# Nanobody edits against a HigB family toxin

A histidine, on a loop just past a helix, marks one edge of the site studied here. The target is a HigB family toxin from a type II toxin-antitoxin system of Alphaproteobacteria, and the sequence may represent a single domain. The binder is a 126-residue nanobody. All structures and binding effects are computational predictions, not measurements.

Target sequence: MRVIARNVLLTYARVHAETAIPLERWYRLVRAANWTSMDDIRRAAPKSKVLNRDRIRFEVAGGDYRLIAAFDFRRQIAFVKFIGTHAEYDAIDALTVARF

Starting nanobody: QVQLQESGGGLVAAGGSLRLSCAASGNASSIFETGWYRQAPGKERELVASIIADGSTGYADSVKGRFTISRDNAKNTVYLAMASLKPEDTAVYYCAAATGAIAGRFITNERFYKYWGQGTQVTVSS

A model of the two together, with the target as the first chain:
């Protein structure tokens, strides 16, 4: 699947060096995937939590970090919406973050 | 923990210039994005300008071409250079910072910014 915006992940990893390997792993997993449903994602990432029709939250770096992505299965695109600590994730509205 | 302190506010004549500073302390190297908000009397707080860790910037339409946001990493300080000031720019200006990342440009959601300064008054006289 295509990943938009990889630059946010790369910039975040420069600020938070401990996320560099885990975020690269997440990126490669999604790039290599051809998921067609949330069930496909859940099988590949069992610690993920489906948030709504198009959004899913992932655990990164041993669960210290959270990543939210929105998936367009028809277009085969993953939109990165948020990356932050567990505490920062708890402080945001995961259903609406980066909704334009 | 991150602490933010604004400075550089004051009274200025219309058409004048000011430079606001936002000094960060504590775990300042963890800041991903810094924004300047303002709140005029009786109005909601609005995002004026932001800068992210890669140097990308964003501005509200009302200040484009007049305001410039910049960062000095050695000093952990973000600046807002304000030129061609108008009476409608009169407000309390707040510095805000986030360590999390939201995808997109010029994110206006205040809940994204966990750390806030106390504010500095800017008054533009006609």
């Amino acid at each position: 699947m295509r990943v938009i915006a990889r630059n946010v992940l790369l910039t975040y990893a420069r600020v938070h060096a401990e996320t560099a390997i885990p975020l690269e792993r997440w990126y490669r997993l999604v790039r290599a995937a051809n998921w067609t449903s949330m069930d496909d994602i859940r099988r590949a990432a069992p610690k993920s939590k489906v948030l709504n029709r198009d959004r899913i939250r992932f655990e990164v770096a041993g669960g210290d970090y959270r990543l939210i992505a929105a998936f367009d299965f028809r277009r085969q695109i993953a939109f990165v919406k948020f990356i932050g600590t567990h505490a920062e994730y708890d402080a945001i509205d995961a259903l609406t973050v980066a909704r334009f | 923990q991150v602490q933010l302190q604004e400075s550089g506010g004051g009274l200025v004549a219309a058409g004048g210039s000011l430079r606001l500073s936002c000094a960060a302390s504590g775990n300042a190297s963890s800041i991903f994005e810094t924004g300047w908000y303002r709140q005029a009397p009786g109005k909601e707080r609005e995002l004026v300008a932001s800068i992210i860790a890669d140097g990308s910037t964003g501005y509200a339409d009302s200040v484009k071409g007049r305001f410039t946001i910049s960062r000095d990493n050695a000093k952990n300080t973000v600046y807002l250079a304000m030129a061609s000031l108008k009476p409608e720019d009169t407000a309390v200006y707040y510095c805000a910072a986030a360590t999390g990342a939201i995808a997109g440009r010029f994110i206006t959601n205040e809940r994204f910014y966990k750390y806030w300064g106390q504010g500095t008054q800017v008054t533009v006289s006609s």

Residues are numbered sequentially along each chain, not by an antibody scheme. In the starting model, binder Phe32 in CDR1 rests on the target's helix, while CDR3 supplies the rest of the main interface. Binder Ala101 and Ala103 form backbone hydrogen bonds with target strand residues Ile83 and Lys81, and binder Ile102 and Ile107 pack against the target's C-terminal loop. Each trial makes one edit to the current lead, which is initially the starting design.

## Gly100→Arg

Binder Gly100, in CDR3, hydrogen-bonds through its backbone to target Glu88. With the starting design as the baseline, Gly100→Arg sharply lowers predicted affinity. No reliable pose emerges. Although arginine could in principle pair with the glutamate, its long side chain probably cannot fit where the loop lies so close to the target. Glycine stays.

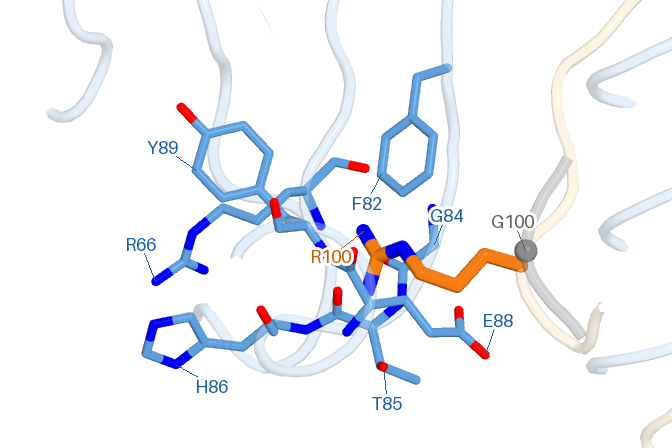
Gly100→Arg laid onto the earlier pose near target Phe82, Gly84 and Glu88, with the old side chain gray, the new one orange and target residues blue. Dashes in these pictures mark polar contacts in a single prediction; the description keeps to bonds found in a majority of the models.

## Ser30→Arg

Binder Ser30, in CDR1, only grazes target Val15 and His16. The predicted change in binding for Ser30→Arg is a large increase. Arg30 packs against His16 and hydrogen-bonds to it through both backbone and side chain. It also forms a hydrogen bond with target Tyr65 and a salt bridge with target Glu18. Its length and positive charge appear to reach polar partners that serine leaves unused. This variant becomes the current lead.

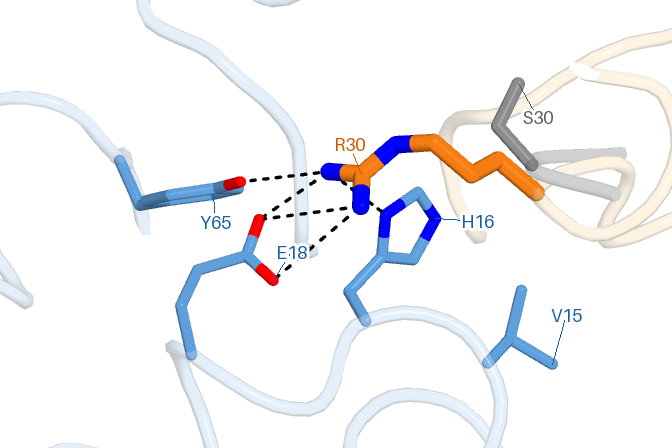
Ser30→Arg with target Val15, His16, Glu18 and Tyr65.

## Ile102→Leu

Binder Ile102, in CDR3, packs against target Val97 and Ala98. The Ile102→Leu variant is predicted to bind about as well as the current lead. Leucine packs against target Phe82 instead, apparently trading one nonpolar contact for another of similar value. The edit is not kept.

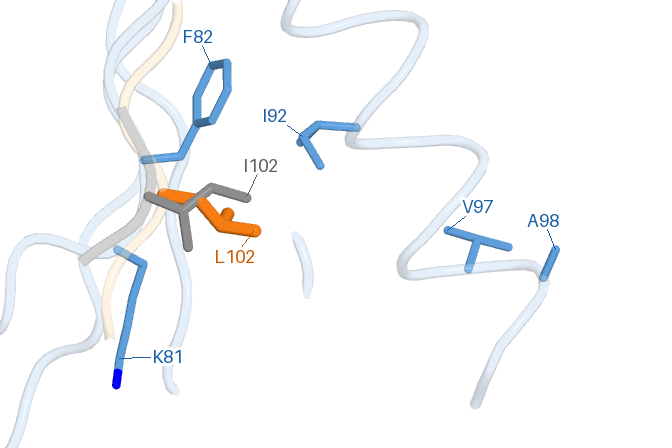
Ile102→Leu with target Phe82, Val97 and Ala98.

## Thr99→Leu

Binder Thr99, in CDR3, hydrogen-bonds to target His16 through its backbone and to target Glu88 through its side chain. Following Thr99→Leu, predicted binding is reduced. The backbone bond survives, but leucine has no hydroxyl to offer Glu88, which probably accounts for the loss. Threonine is retained.

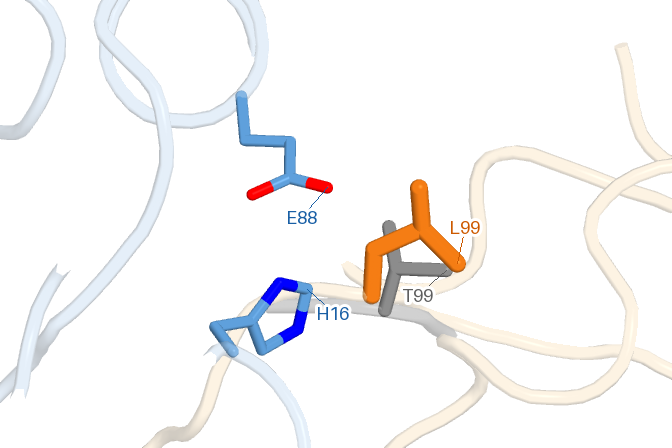
Thr99→Leu with target His16 and Glu88.

## Ile102→Gln

This trial replaces binder Ile102, which rests on target Val97 and Ala98, with glutamine. Against the current lead, the edit greatly lowers predicted affinity, and the complex cannot be modelled with confidence. A polar amide is likely a poor match for this nonpolar patch, where it would shed water without gaining good hydrogen-bond partners. The lead is unchanged.

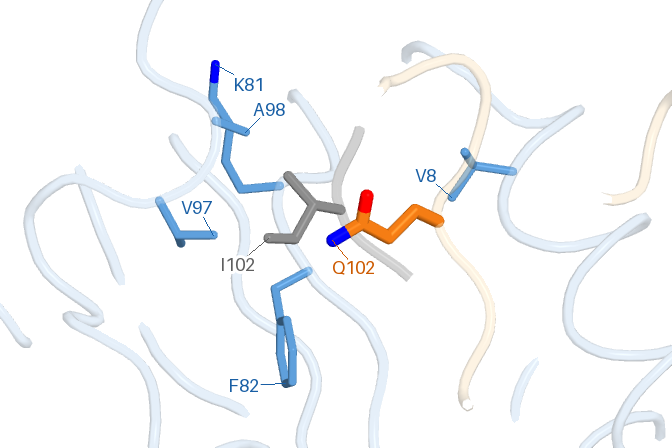
Ile102→Gln laid onto the earlier pose near target Phe82, Val97 and Ala98.

## Ile102→Pro

Proline is next to replace binder Ile102 beside target Val97 and Ala98. The computed effect on binding is a large decrease. Pro102 only brushes target Lys81, Phe82 and Val97, and new packing of binder Phe112 against target Ile92 and Val97 does not compensate. The short ring probably underfills the patch, and it may also strain the backbone between the two alanines that pair with the target strand. Isoleucine stays.

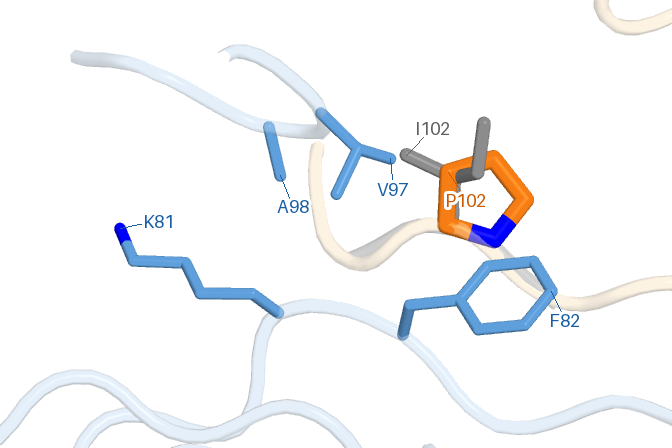
Ile102→Pro with target Lys81, Phe82, Val97 and Ala98.

## Ala53→Tyr

Binder Ala53, in CDR2, makes marginal contact with target Thr11 and Val15. Predicted binding of the Ala53→Tyr variant is far weaker than that of the current lead. Tyrosine packs against target Val8, and binder Phe112 gains contact with target Ile92. These additions do not explain the loss, though the bulky ring may disturb how the nanobody sits against the helix. The edit is dropped.

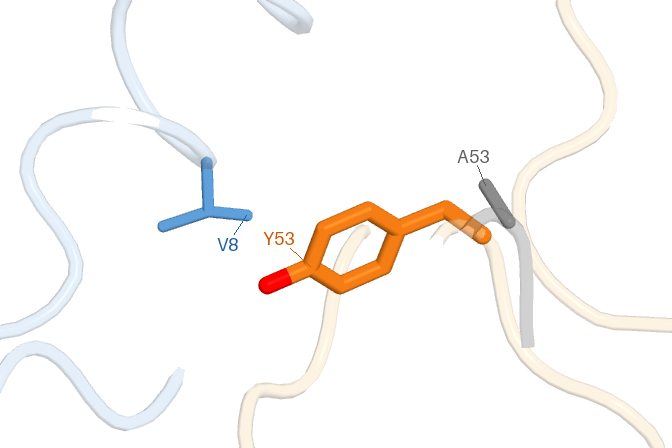
Ala53→Tyr near target Val8, with the old binder laid onto the new pose.

## Ile102→Tyr

Here tyrosine takes the place of binder Ile102, the partner of target Val97 and Ala98. Following this edit, modelled binding is reduced. The ring packs against target Phe82 and Ile92 instead. Taken together, the variants at this position suggest that the patch suits a medium-sized, branched aliphatic side chain better than an aromatic, polar or cyclic one. Ile102 remains.

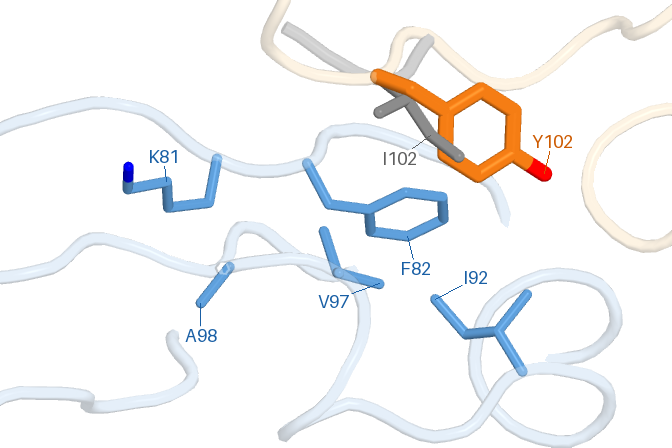
Ile102→Tyr with target Phe82, Ile92, Val97 and Ala98.

## Ala53→Pro

Binder Ala53, lightly touching target Thr11 and Val15, is now changed to proline. Relative to the current lead, the edit sharply lowers predicted affinity. Proline packs more fully against both residues, so contacts again fail to explain the result. Its ring may distort CDR2, and both replacements are consistent with a position that tolerates little beyond alanine. The lead is unchanged.

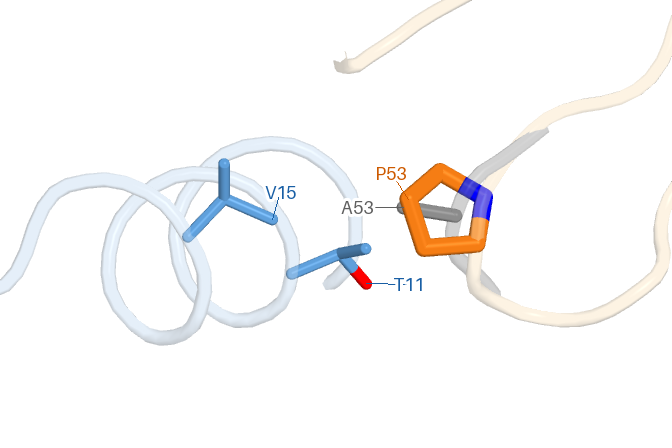
Ala53→Pro with target Thr11 and Val15.

## Phe32→Arg

Binder Phe32, in CDR1, packs against Thr11 and Tyr12 on the target's helix. The predicted change in binding for Phe32→Arg is a large decrease, with no dependable pose. A flexible, charged side chain probably cannot replace the flat ring on this surface, and nearby target Arg14 may repel it. The edit is not kept.

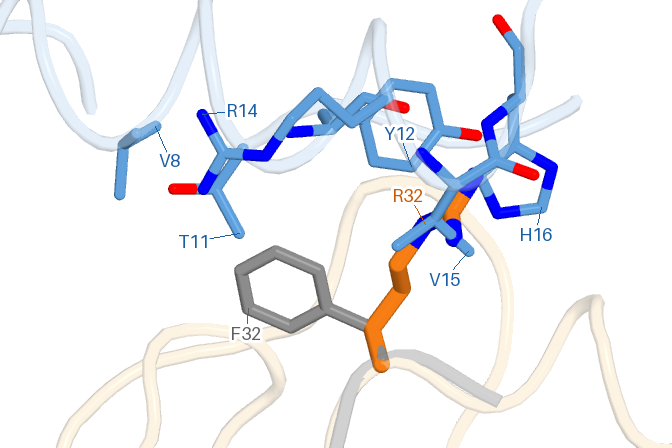
Phe32→Arg laid onto the earlier pose near target Thr11, Tyr12 and Arg14.

## Phe32→Tyr

Tyrosine now replaces binder Phe32 against target Thr11 and Tyr12. This variant is predicted to bind more strongly than the current lead. It packs against the same residues, which supports a preference for an aromatic ring here. No new hydrogen bond appears for the hydroxyl, so the contacts leave the gain unexplained. The design carrying Ser30→Arg/Phe32→Tyr becomes the current lead.

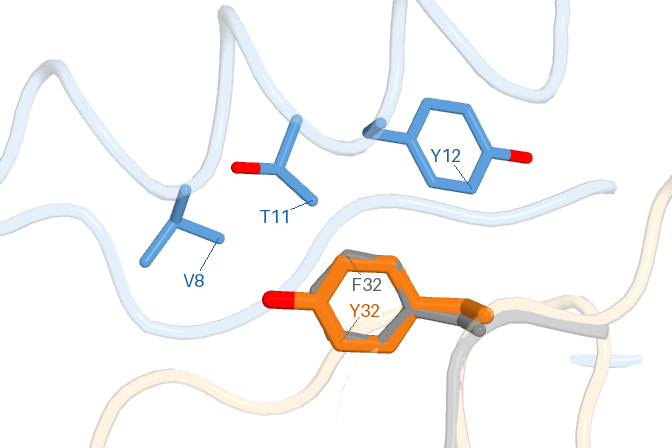
Phe32→Tyr with target Val8, Thr11 and Tyr12.

## Ala103→Asp

Binder Ala103, in CDR3, packs against target Lys81 and shares a backbone-to-backbone hydrogen bond with it. Following Ala103→Asp, predicted binding is greatly reduced, and no trustworthy pose is found. A neighbouring lysine does not guarantee a salt bridge: the carboxylate may instead be crowded against the target and upset the backbone pairing. Alanine stays.

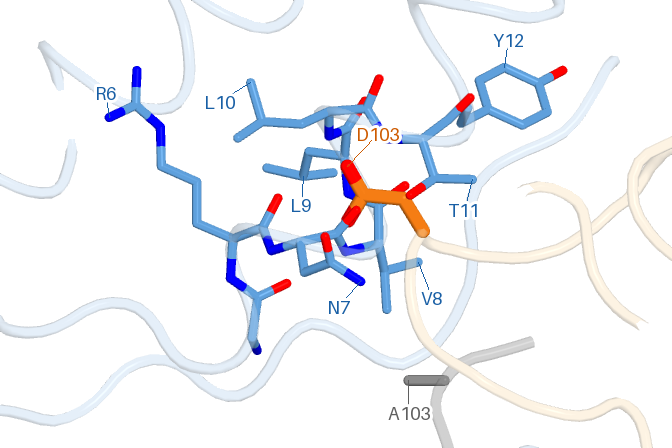
Ala103→Asp laid onto the earlier pose near target Ala5, Asn7 and Val8.

## Gly104→Pro

Binder Gly104, in CDR3, makes only slight contact with target Phe100. With the current lead as the baseline, Gly104→Pro sharply lowers predicted affinity. The pose shifts, and proline merely skims target Ala98, Arg99 and Phe100. Glycine can adopt backbone angles closed to proline, and the loop may need that freedom just after it pairs with the target strand. The edit is dropped.

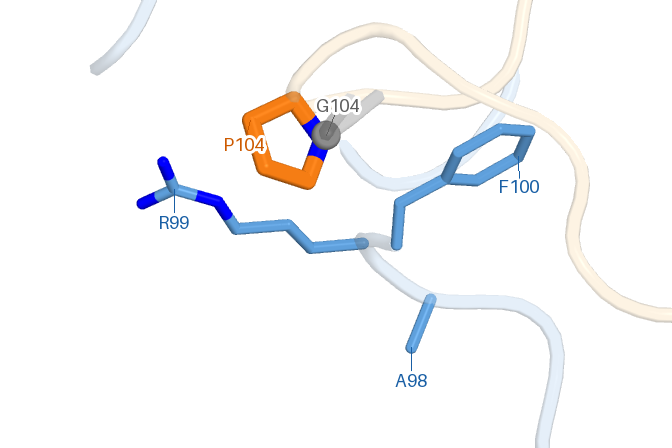
Gly104→Pro with target Ala98, Arg99 and Phe100.

## Phe112→Asn

Binder Phe112, in CDR3, has no consistent contact with the target in the current lead. The computed effect of Phe112→Asn on binding is a large decrease. Asparagine just grazes target Ile92, so lost contacts do not account for the result. A sizeable nonpolar side chain may be needed here to support CDR3 or to shield the adjacent hydrophobic surface. Phenylalanine is retained.

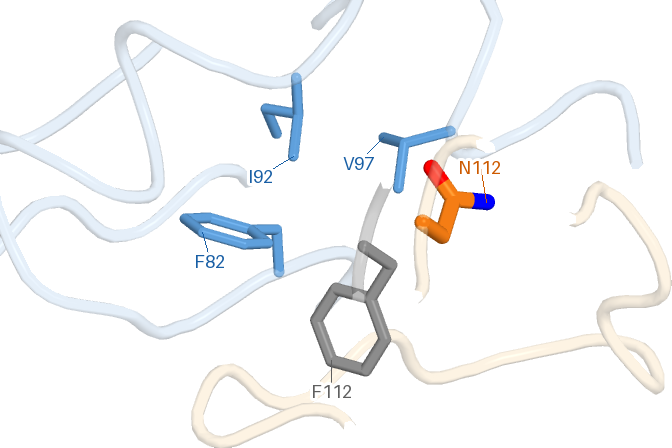
Phe112→Asn with target Phe82, Ile92 and Val97.

## Thr99→Ile

Isoleucine replaces binder Thr99, which hydrogen-bonds to target His16 and Glu88. Predicted binding of this variant is far weaker than that of the current lead, and its pose is uncertain. Isoleucine keeps threonine's branching near the backbone but, like leucine, is larger and lacks the hydroxyl. Both results point to a need for a small polar side chain, although neither shows why isoleucine costs more. Thr99 stays.

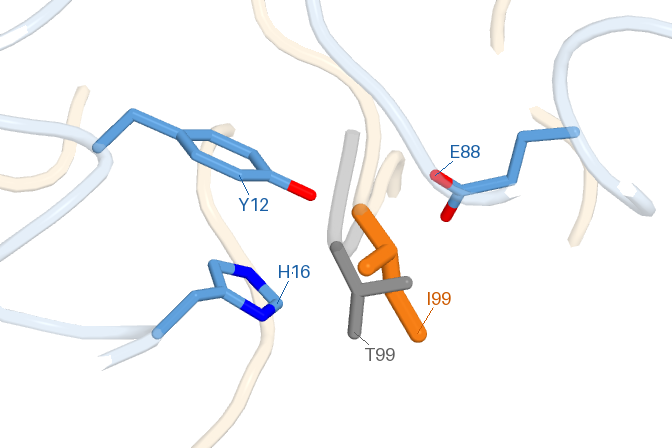
Thr99→Ile with target Tyr12, His16 and Glu88.

## Ile31→Pro

Binder Ile31, in CDR1, lightly touches target Val15. Following Ile31→Pro, modelled binding is greatly reduced. Proline keeps that marginal contact, and binder Phe112 gains packing against target Ile92. However, neighbouring Arg30 loses its packing on target His16, its salt bridge with Glu18 and its hydrogen bond to Tyr65. Proline probably reshapes CDR1 and pulls the arginine out of position. The edit is not kept.

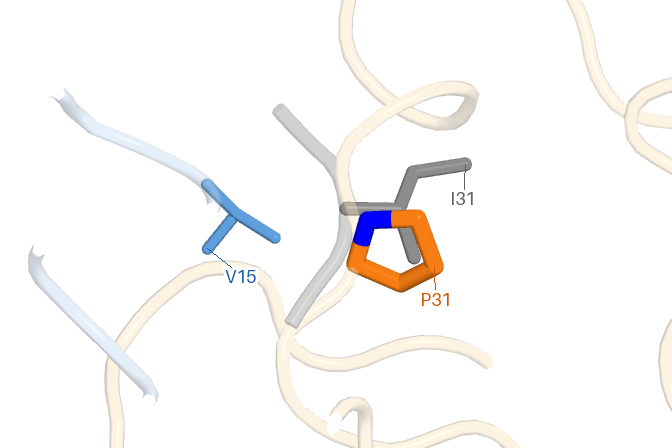
Ile31→Pro with target Val15.

## Gly100→Ala

In the current lead, binder Gly100 sits loosely against target Tyr12, Ile83, Gly84 and Glu88. Against this baseline, Gly100→Ala raises predicted affinity. Alanine packs against target Phe82 and Glu88. Its methyl group appears to fill a gap too small for arginine, and it may also steady the loop. The design carrying Ser30→Arg/Phe32→Tyr/Gly100→Ala becomes the current lead.

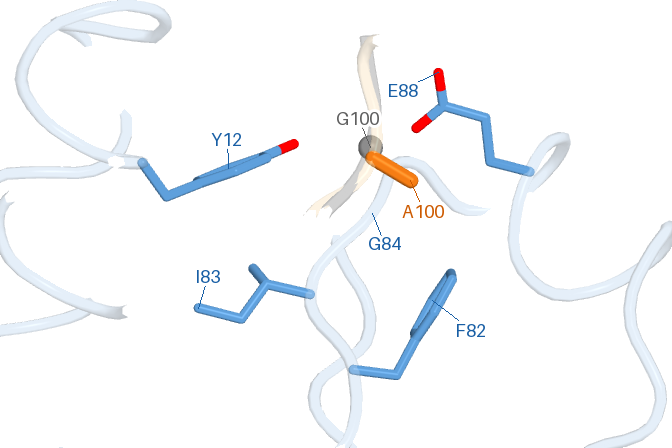
Gly100→Ala with target Tyr12, Phe82, Ile83, Gly84 and Glu88.

## Phe112→Leu

In this lead, binder Phe112 packs against target Val97. The predicted change in binding for Phe112→Leu is negligible. Leucine packs against both Ile92 and Val97 of the target. Together with the asparagine result, obtained on an earlier lead, this suggests that nonpolar bulk matters more here than aromaticity. Phenylalanine is retained.

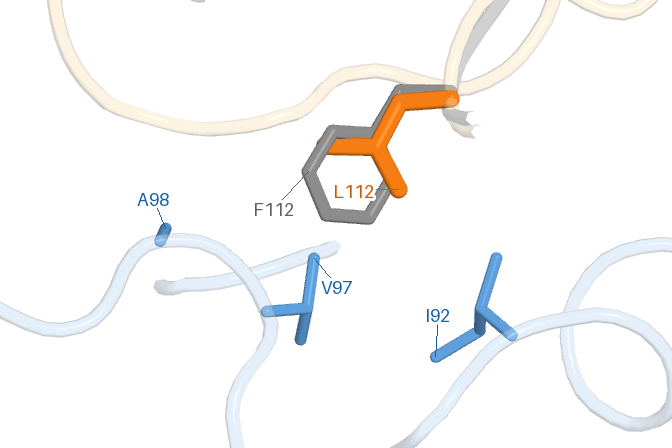
Phe112→Leu with target Ile92, Val97 and Ala98.

## The resulting design

The best design overall carries Ser30→Arg/Phe32→Tyr/Gly100→Ala. It is predicted to bind far more strongly than the starting nanobody, and its interface is modelled with confidence. CDR2 also contributes in this model: the Ala53 backbone hydrogen-bonds to target Arg14, while Asp54 hydrogen-bonds to target Asn7 and packs against Thr11.

Final sequence: QVQLQESGGGLVAAGGSLRLSCAASGNASRIYETGWYRQAPGKERELVASIIADGSTGYADSVKGRFTISRDNAKNTVYLAMASLKPEDTAVYYCAAATAAIAGRFITNERFYKYWGQGTQVTVSS

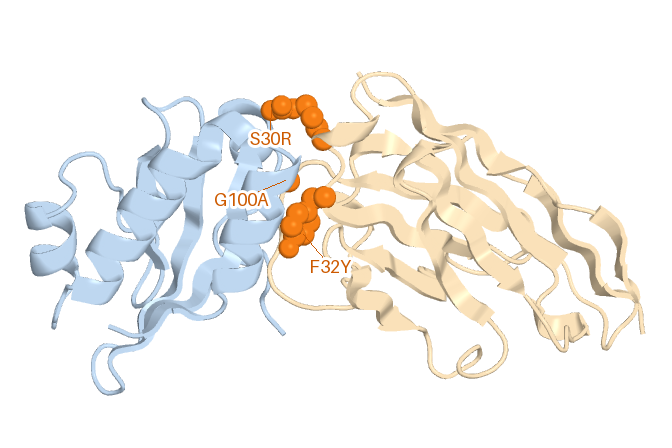
The whole final complex, with the target pale blue, the binder pale orange and the side chains that differ from the start shown as orange spheres.

## What the target wants from a binder

On the polar side of the site, the predictions favor arginine at binder position 30, reaching target His16, Glu18 and Tyr65, and threonine at 99, linking target His16 and Glu88. Against the helix, they favor an aromatic ring at binder position 32, with tyrosine ahead of phenylalanine, and alanine at 53.

Along the target strand, the models favor small side chains. Binder Ala100 fits beside target Phe82 and Glu88, while Ala101 and Ala103 pair with the target's backbone. The nonpolar patch formed by target Phe82, Ile92, Val97 and Ala98 is best served by isoleucine or leucine at binder position 102 and phenylalanine or leucine at 112. Binder Ile107 covers target Phe100, but no trial tests it.

The predictions disfavor arginine at binder positions 32 and 100, aspartate at 103, polar amides at 102 and 112, larger aliphatic residues at 99, and tyrosine at 53 and 102. Proline lowers predicted affinity wherever it is tried, at 31, 53, 102 and 104. Because several weakly contacting positions prove sensitive, the predictions also favor preserving the loop shapes that hold the main contacts in place.